Biochemist: The target is a nitroreductase from Actinomycetes: MTLSGTYEPSPFRRIRDQVALYEATDGREGGMLEDRPVIILTHRGATTGKLRKTPLIRIEHDGGYLVVASYGGAPTHPVWYYNLLAHPLVEVRDGAITRTMHAREVSGAAKTELWKTADTAWPHFPEYRARTDRELPMFLLGSP

The starting design is a 78-residue minibinder: NYENLSEEQKEDVEDLMNFIAEKFPEYAGKYDKIPDDVWEKIIAAVGDLEQIYVEKFPKKGIIIHFFKGGDVKVVTLR

Co-folded model of the target and the binder:
């Protein structure tokens, strides 16, 4: 079952076209960021209610996914972090497979352990953590 | 500096500028004049990119940060 609602594409050609190409080719094209595989996260705007699609590094964990609200180490959280807090029901497109999933924010010792998995998948995360005083949020995406 | 951006990064800058010109034409080329309430609408519609961070400072305009590997490039639109 897919989320319903009006999809609002990114104004950035690079992202909008990546999402379109990913979905048209089941991730065979547009499926990489710096040679690491990505998923497409569909999430609902906390204020607008519109659906947004965001390519994120694929981080597999325990039959589900991790997503990290790193925003490259910027001093503020990305907008999609707040969208997941308001509307934790999301879709994940991983290649040809689309799943409706539930986002649960992680903290404490579990998060510390999960950083090992995240850093393996995307080696820039330590650089992002060093760039900011903001604690980077992390969500586990699992079955609803 | 804009001239140091890759072609892809220059396209990202152009797309942000075009979005603002289309949706908020009174602020096209006047990025230091964007009020906070308009900026919130811009950011909500623009969304987020793992390697691009966009912010607004009063009187300075829009600052775009491009991250690639360990490098950061910064461009200011005024």
């Amino acid at each position: 079952m897919t989320l319903s609602g009006t999809y609002e594409p990114s104004p950035f050609r690079r992202i909008r076209d990546q999402v379109a190409l990913y979905e048209a080719t089941d991730g065979r094209e547009g499926g990489m960021l710096e040679d690491r595989p990505v998923i497409i996260l569909t999430h609902r705007g906390a204020t607008t209610g519109k659906l947004r699609k965001t390519p994120l590094i694929r981080i597999e964990h325990d039959g589900g996914y991790l997503v990290v609200a790193s925003y490259g180490g910027a001093p503020t959280h990305p907008v999609w972090y707040y969208n997941l807090l308001a509307h934790p029901l999301v879709e994940v497109r991983d290649g040809a497979i689309t799943r409706t999933m539930h986002a649960r924010e992680v903290s404490g010792a579990a998060k510390t352990e999960l950083w090992k998995t995240a850093d393996t998948a995307w080696p820039h995360f330590p650089e992002y953590r060093a760039r900011t005083d903001r604690e980077l949020p992390m969500f586990l995406l699992g079955s609803p | 500096n804009y001239e140091n951006l890759s072609e892809e990064q220059k396209e990202d800058v152009e797309d942000l500028m075009n979005f603002i010109a289309e949706k908020f034409p009174e602020y096209a080329g006047k990025y230091d004049k964007i009020p906070d309430d308009v900026w919130e609408k811009i950011i909500a519609a623009v969304g987020d990119l793992e390697q691009i961070y966009v912010e607004k400072f009063p009187k300075k305009g829009i600052i775009i940060h491009f991250f690639k590997g360990g490098d950061v490039k910064v461009v200011t639109l005024r």

How does it sit?

Structural biologist: Every structure and effect on binding here is computed rather than measured. The binder's first helix lies along target P11 to R14, and its second reaches target R52. The following loop meets target I15, Y71 and W80, while two strands contribute aromatic side chains near target G72. Each design is compared with its parent, the best so far.

Biochemist: Binder D15 forms a salt bridge with target R13, F19 rests on target P11, and I52 grazes target R14 and Y71. If I drop the design with D15K, F19V and I52Q, do I miss a better binder?

Structural biologist: No, predicted binding falls sharply, and no reliable pose emerges. Lysine beside target R13 may be repelled, but the three edits cannot be separated.

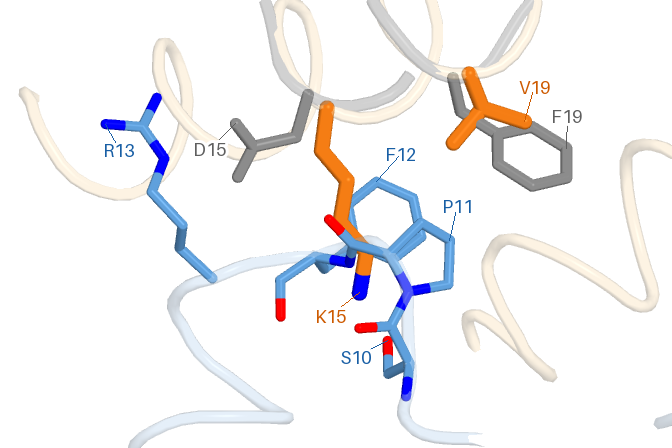
D15K and F19V laid onto the parent's pose near target P11, F12 and R13, with old side chains gray, new ones orange and target residues blue. The close-ups each come from a single predicted structure, whose polar contacts are dashed; the discussion ignores those that don't recur across predictions.

Biochemist: Summarise the effect of D15W alone. That aspartate also contacts target F12 and hydrogen-bonds to the R13 backbone.

Structural biologist: Greatly reduced binding is predicted, with no dependable placement. Tryptophan probably cannot replace a small carboxylate that engages both the charge and the backbone of target R13.

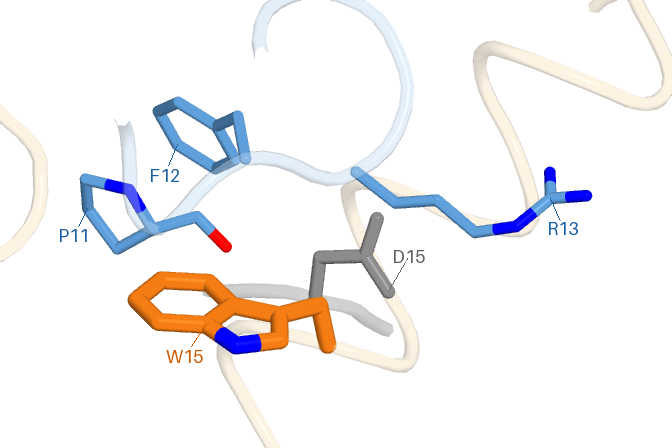
D15W beside target P11, F12 and R13.

Biochemist: What would you expect from E8Q, L16P and A44S? The old residues meet target R14, F12 and R52 respectively, the last through the binder's backbone.

Structural biologist: Probably much weaker binding, and the pose is uncertain. Proline could break the first helix, though its effect isn't isolated.

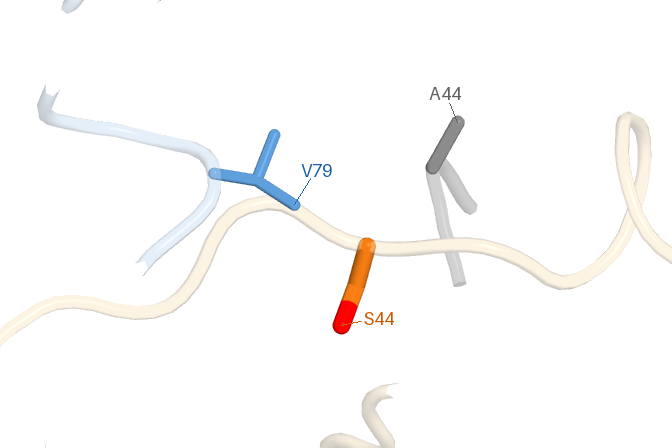
A44S laid onto the parent's pose near target V79.

Biochemist: Binder E11 lies against target R13. Would E11Q disrupt binding?

Structural biologist: No, modelled binding looks undisturbed. Glutamine keeps the contact, so the charge seems dispensable. Binder E50 loses its hydrogen bonds to target S70 and G72 at no evident cost. The parent stays.

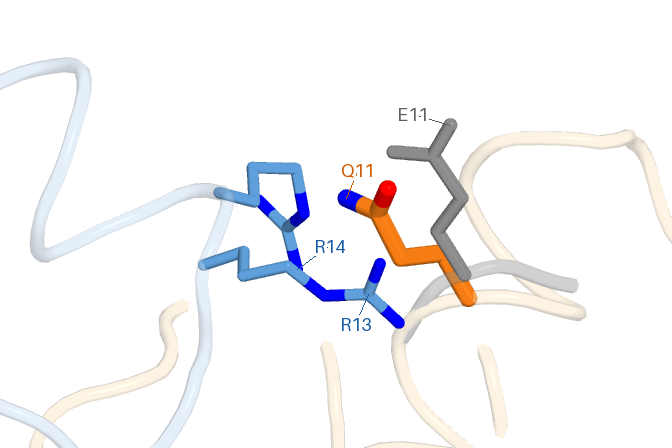
E11Q near target R13 and R14.

Biochemist: Binder V46 touches target P11 and F12, and its backbone hydrogen-bonds to target R52. Would skipping V46W mean missing a better binder?

Structural biologist: No, computed binding declines. Tryptophan keeps only the F12 contact, suggesting it is too bulky to seat this end of the helix.

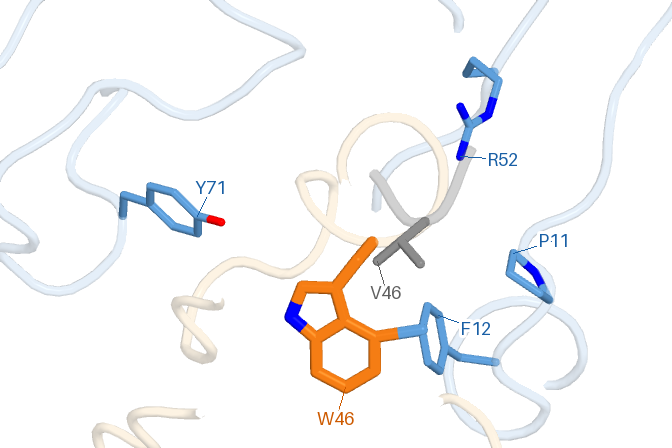
V46W among target P11, F12, R52 and Y71.

Biochemist: Sum up D15L with F67D. Binder D15 pairs with target R13, and F67 leans on target G72 and R131.

Structural biologist: Far weaker predicted binding, without a credible pose. Leucine removes a salt bridge and aspartate removes an aromatic surface, so either could be responsible.

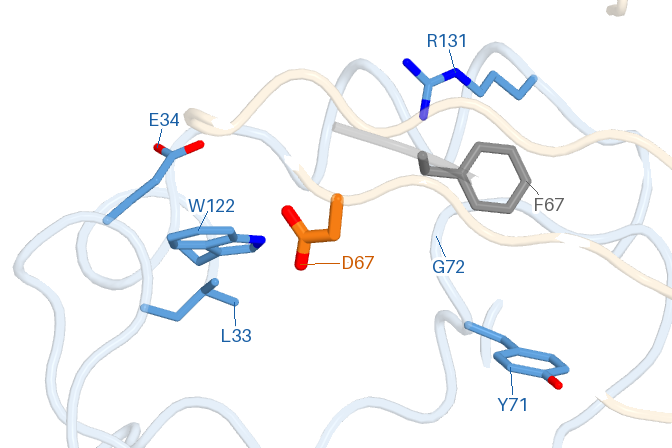
F67D near target Y71, G72 and R131.

Biochemist: What should D15Y, K68H and G69S do? Besides the aspartate's hold on target R13, binder K68 and G69 brush target E34, and G69 also skims target H124, E127 and R131.

Structural biologist: They are expected to weaken binding greatly, leaving the pose unresolved. Given D15W, I suspect the lost aspartate most.

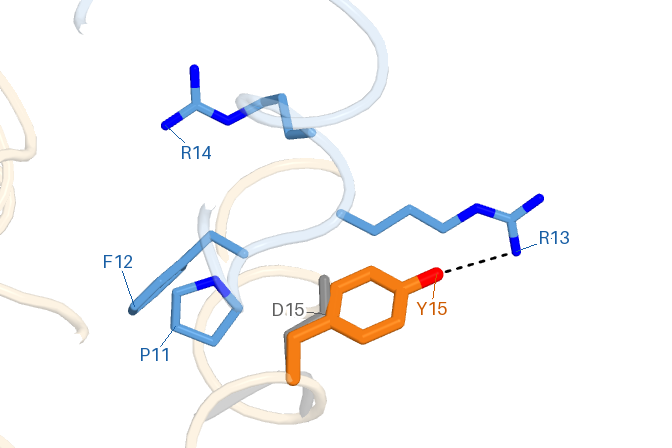
D15Y beside target P11 to R14.

Biochemist: Back to binder E11, against target R13. Would E11N disrupt binding?

Structural biologist: No, predicted binding is about the same. The shorter amide still reaches R13, again suggesting that no charge is needed. Binder E50 loses the same hydrogen bonds as with E11Q.

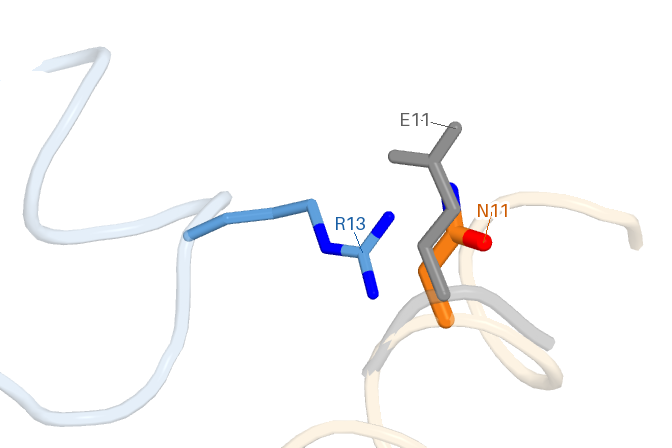
E11N beside target R13.

Biochemist: Binder E11 and F19 touch target R13 and P11 respectively, while F57, on the first strand, has no lasting target contact. Would I miss a better binder by dropping E11Q with F19L and F57D?

Structural biologist: Yes, keep it. It is predicted to bind better and becomes the parent. Binder Q11 and L19 keep the same partners and D57 gains none, so the contacts don't explain the improvement.

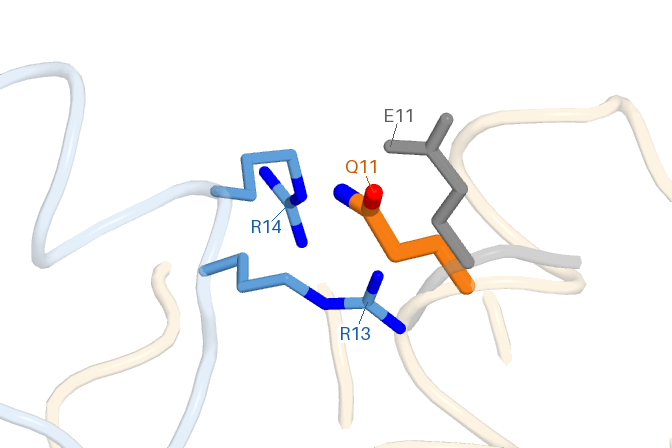
E11Q beside target R13 and R14.

Biochemist: Summarise A45D, K68S and G70P. In this parent, A45 grazes target P11 and R52, K68 grazes target E34, and the G70 backbone hydrogen-bonds to target E127.

Structural biologist: Essentially unaltered in the prediction, so none is carried forward. Binder D45 gains a salt bridge to target R52, but P70 loses the hydrogen bond and S68 makes no steady contact. Gain and loss may cancel.

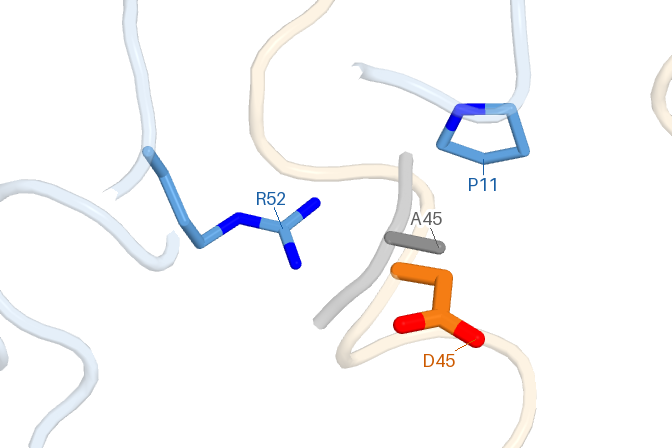
A45D near target P11 and R52.

Biochemist: What do you expect of A45E with Q51D? Binder A45 is close to target R52, and Q51 lightly touches target L33, E34, W122 and Y128.

Structural biologist: Probably no real change. Binder E45 meets target P11 and forms a salt bridge with R52, and binder D51 forms one with target R14. However, E45 also approaches the target's E8, and that repulsion may offset the gains.

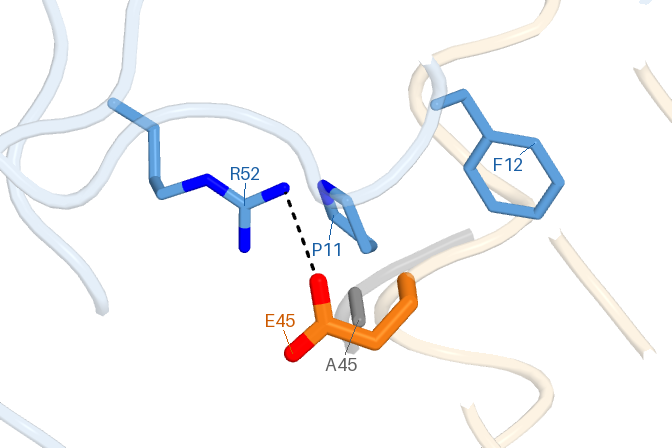
A45E near target P11, F12 and R52.

Biochemist: In the binder's loop, L49 contacts target F12 and I15, and E50 hydrogen-bonds to target S70 and G72. Would L49A with E50Y disrupt binding?

Structural biologist: No, modelled binding improves, and this becomes the parent. Binder A49 keeps both contacts. Y50 lies against target I15, Q18, L33 and P55, hydrogen-bonding to Q18 and, through its backbone, to R14. Binder I52 replaces L16 against target F12. Tyrosine plausibly suits this largely nonpolar patch with a polar edge, and alanine may make room, but neither edit is isolated.

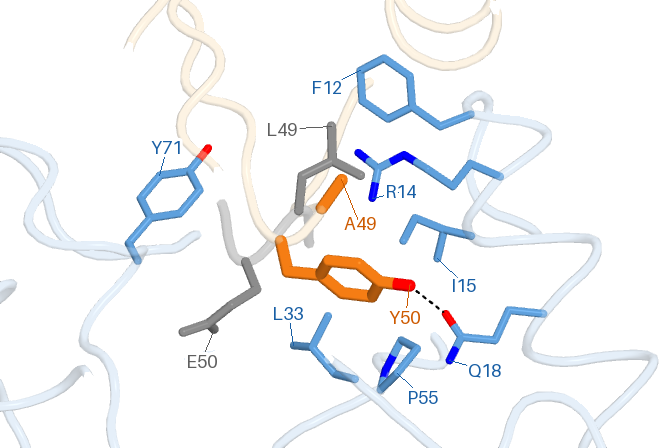
L49A and E50Y among target F12, I15, Q18, L33 and P55.

Biochemist: Binder D15 still holds target R13, A49 touches target F12 and I15, and Q51 hydrogen-bonds to target E34. Would leaving out D15G with A49L and Q51I cost me a better binder?

Structural biologist: No, computed binding drops steeply, and the binder has no trustworthy position. The new loop apparently cannot make up for losing D15, although the other edits may contribute.

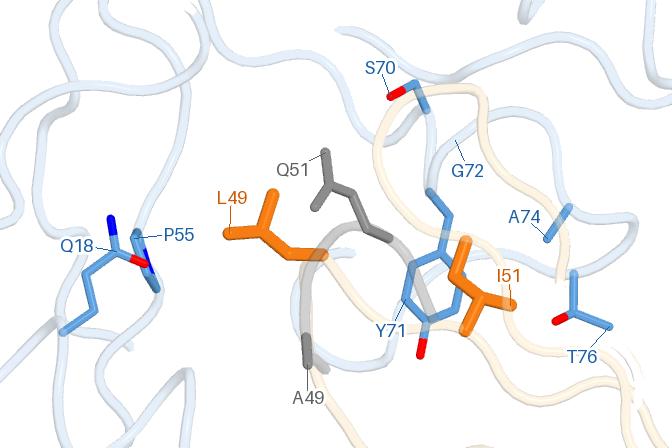
A49L and Q51I near target Q18, P55, Y71 and G72.

Biochemist: Sum up G47W. That loop glycine only skims target R52, Y71 and V79.

Structural biologist: Reduced binding is predicted. Tryptophan spreads over target E8 to P11, H43, R52 and V79, but fitting it in may strain the loop. More contact need not mean a better fit.

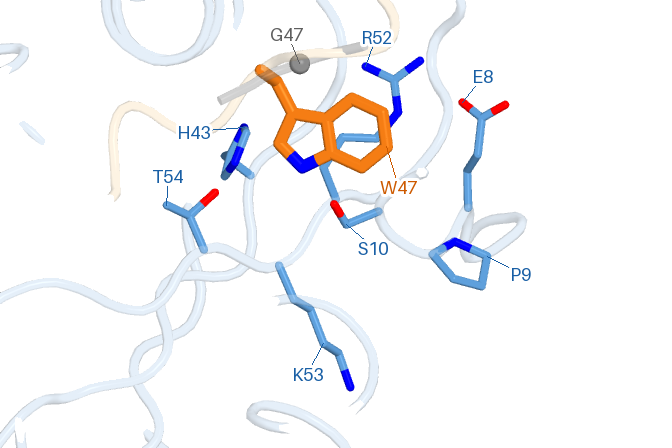
G47W among target E8, P9, S10, H43 and R52.

Biochemist: And what would G47A do at that same lightly touching position?

Structural biologist: Probably nothing to binding, so the parent stays. Alanine rests on target V79, while binder D48 trades target P78 and V79 for S10. The loop seems able to absorb a methyl group.

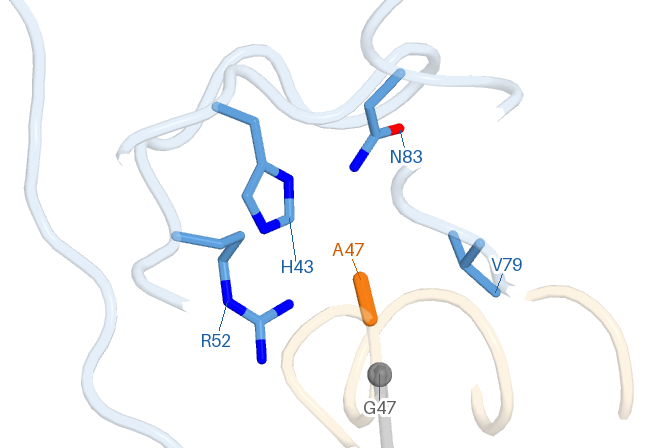
G47A near target H43, R52 and V79.

Biochemist: Binder L19 sits on target P11. Would L19F, restoring the starting residue, disrupt binding?

Structural biologist: No, it enhances predicted binding and is carried forward. Phenylalanine still meets target P11, now joined by binder V46. The binder's G47 backbone gains hydrogen bonds to target Y71 and V79, while D48 leaves target P78 and V79. Aromatic rings stack well on proline, which may help seat the binder. So F19L may have been a passenger earlier, though the loop differed then.

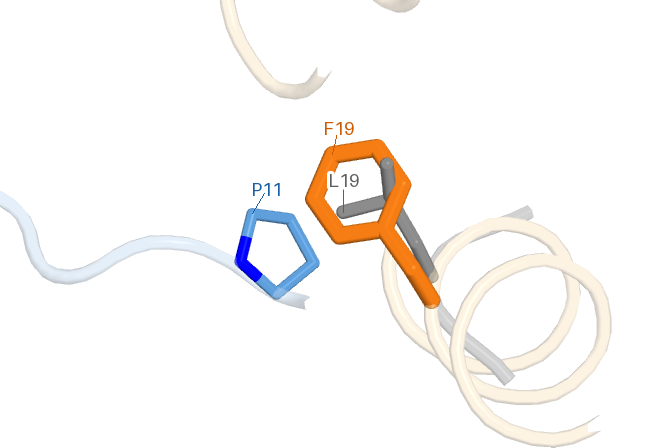
L19F beside target P11.

Biochemist: Binder D15 pairs with target R13, and A49 meets target F12 and I15. If I drop D15R with A49F, am I missing a better binder?

Structural biologist: No, modelled binding is far weaker, with no convincing pose. Arginine would face another arginine, and phenylalanine might crowd the loop, but their shares are unknown.

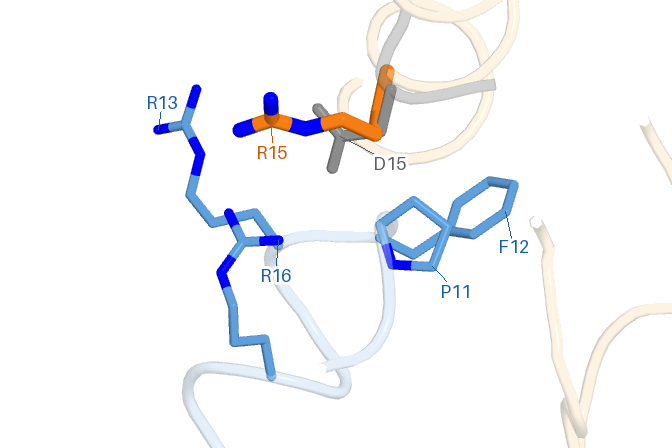
D15R near target F12, R13 and R16.

Biochemist: Summarise D12Y with F67L. Binder D12 touches target F12 and forms a salt bridge with R14, and F67 now lies on target Y71 and G72.

Structural biologist: Weaker computed binding. Binder Y12 contacts target F12, R14 and I15 without the salt bridge, which binder E8 takes up. L67 trades target Y71 for A74. Binder Q11 and Y50 each lose a hydrogen bond, and A49 leaves target I15. Either edit might unsettle the fit.

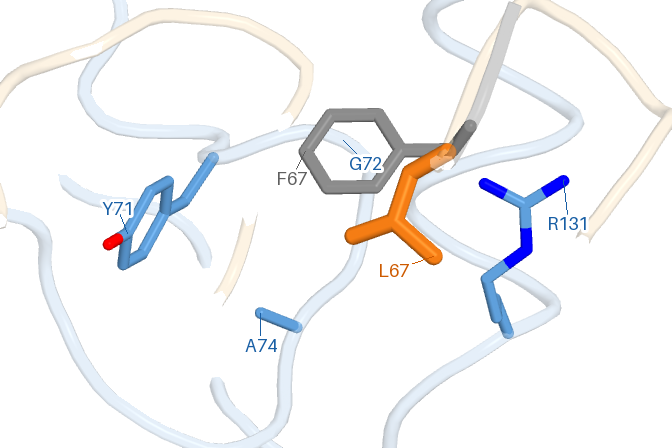
F67L near target Y71, G72, A74 and R131.

Biochemist: What would you expect from D48V with Y53T? Binder D48 meets target H43 and W80 and pairs with R52, while Y53 covers target Y71, A74 and P75.

Structural biologist: Much weaker binding is expected. Valine turns to target F12 and Y71, threonine misses target P75, and binder G47 loses its backbone hydrogen bonds. New contacts from binder L16, A44 and Q51 apparently cannot replace these, the charge and the ring.

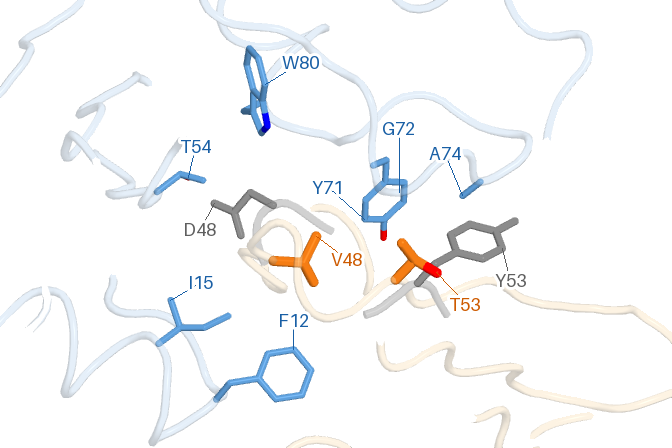
D48V and Y53T among target F12, Y71, A74 and W80.

Biochemist: Which design ranks best overall?

Structural biologist: The one carrying E11Q, L49A, E50Y and F57D. It is predicted to bind far better than the start, with a confidently modelled interface: NYENLSEEQKQDVEDLMNFIAEKFPEYAGKYDKIPDDVWEKIIAAVGDAYQIYVEKDPKKGIIIHFFKGGDVKVVTLR

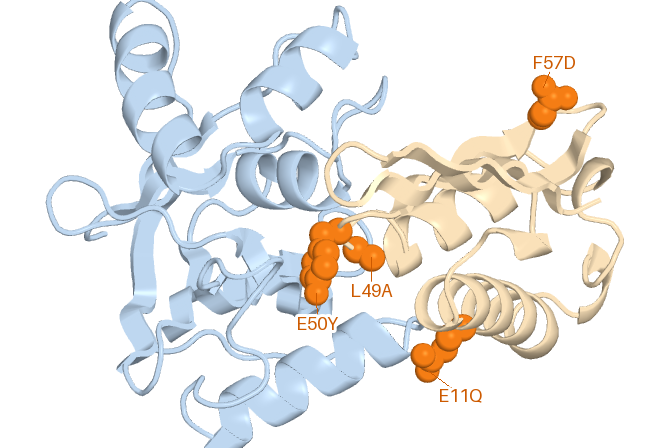
The final complex, with the target pale blue, the binder pale orange and side chains that differ from the start as orange spheres.

Biochemist: What does this target want from a binder?

Structural biologist: The predictions favor aspartate at binder position 15, facing target R13, since every design replacing it fares far worse. They prefer phenylalanine to leucine at 19 against target P11, valine to tryptophan at 46, and glycine or alanine at 47. Position 11 accepts glutamate or either amide.

With less certainty, because the edits come in groups, they favor alanine at binder 49 with tyrosine at 50, acids at 12 and 48 facing target R14 and R52, and aromatics at 53 and 67 around target Y71. Designs adding an acid at 45 show no net gain. The predictions argue against replacing binder D15, putting tryptophan at 46 or 47 and, more tentatively, placing proline in the first helix.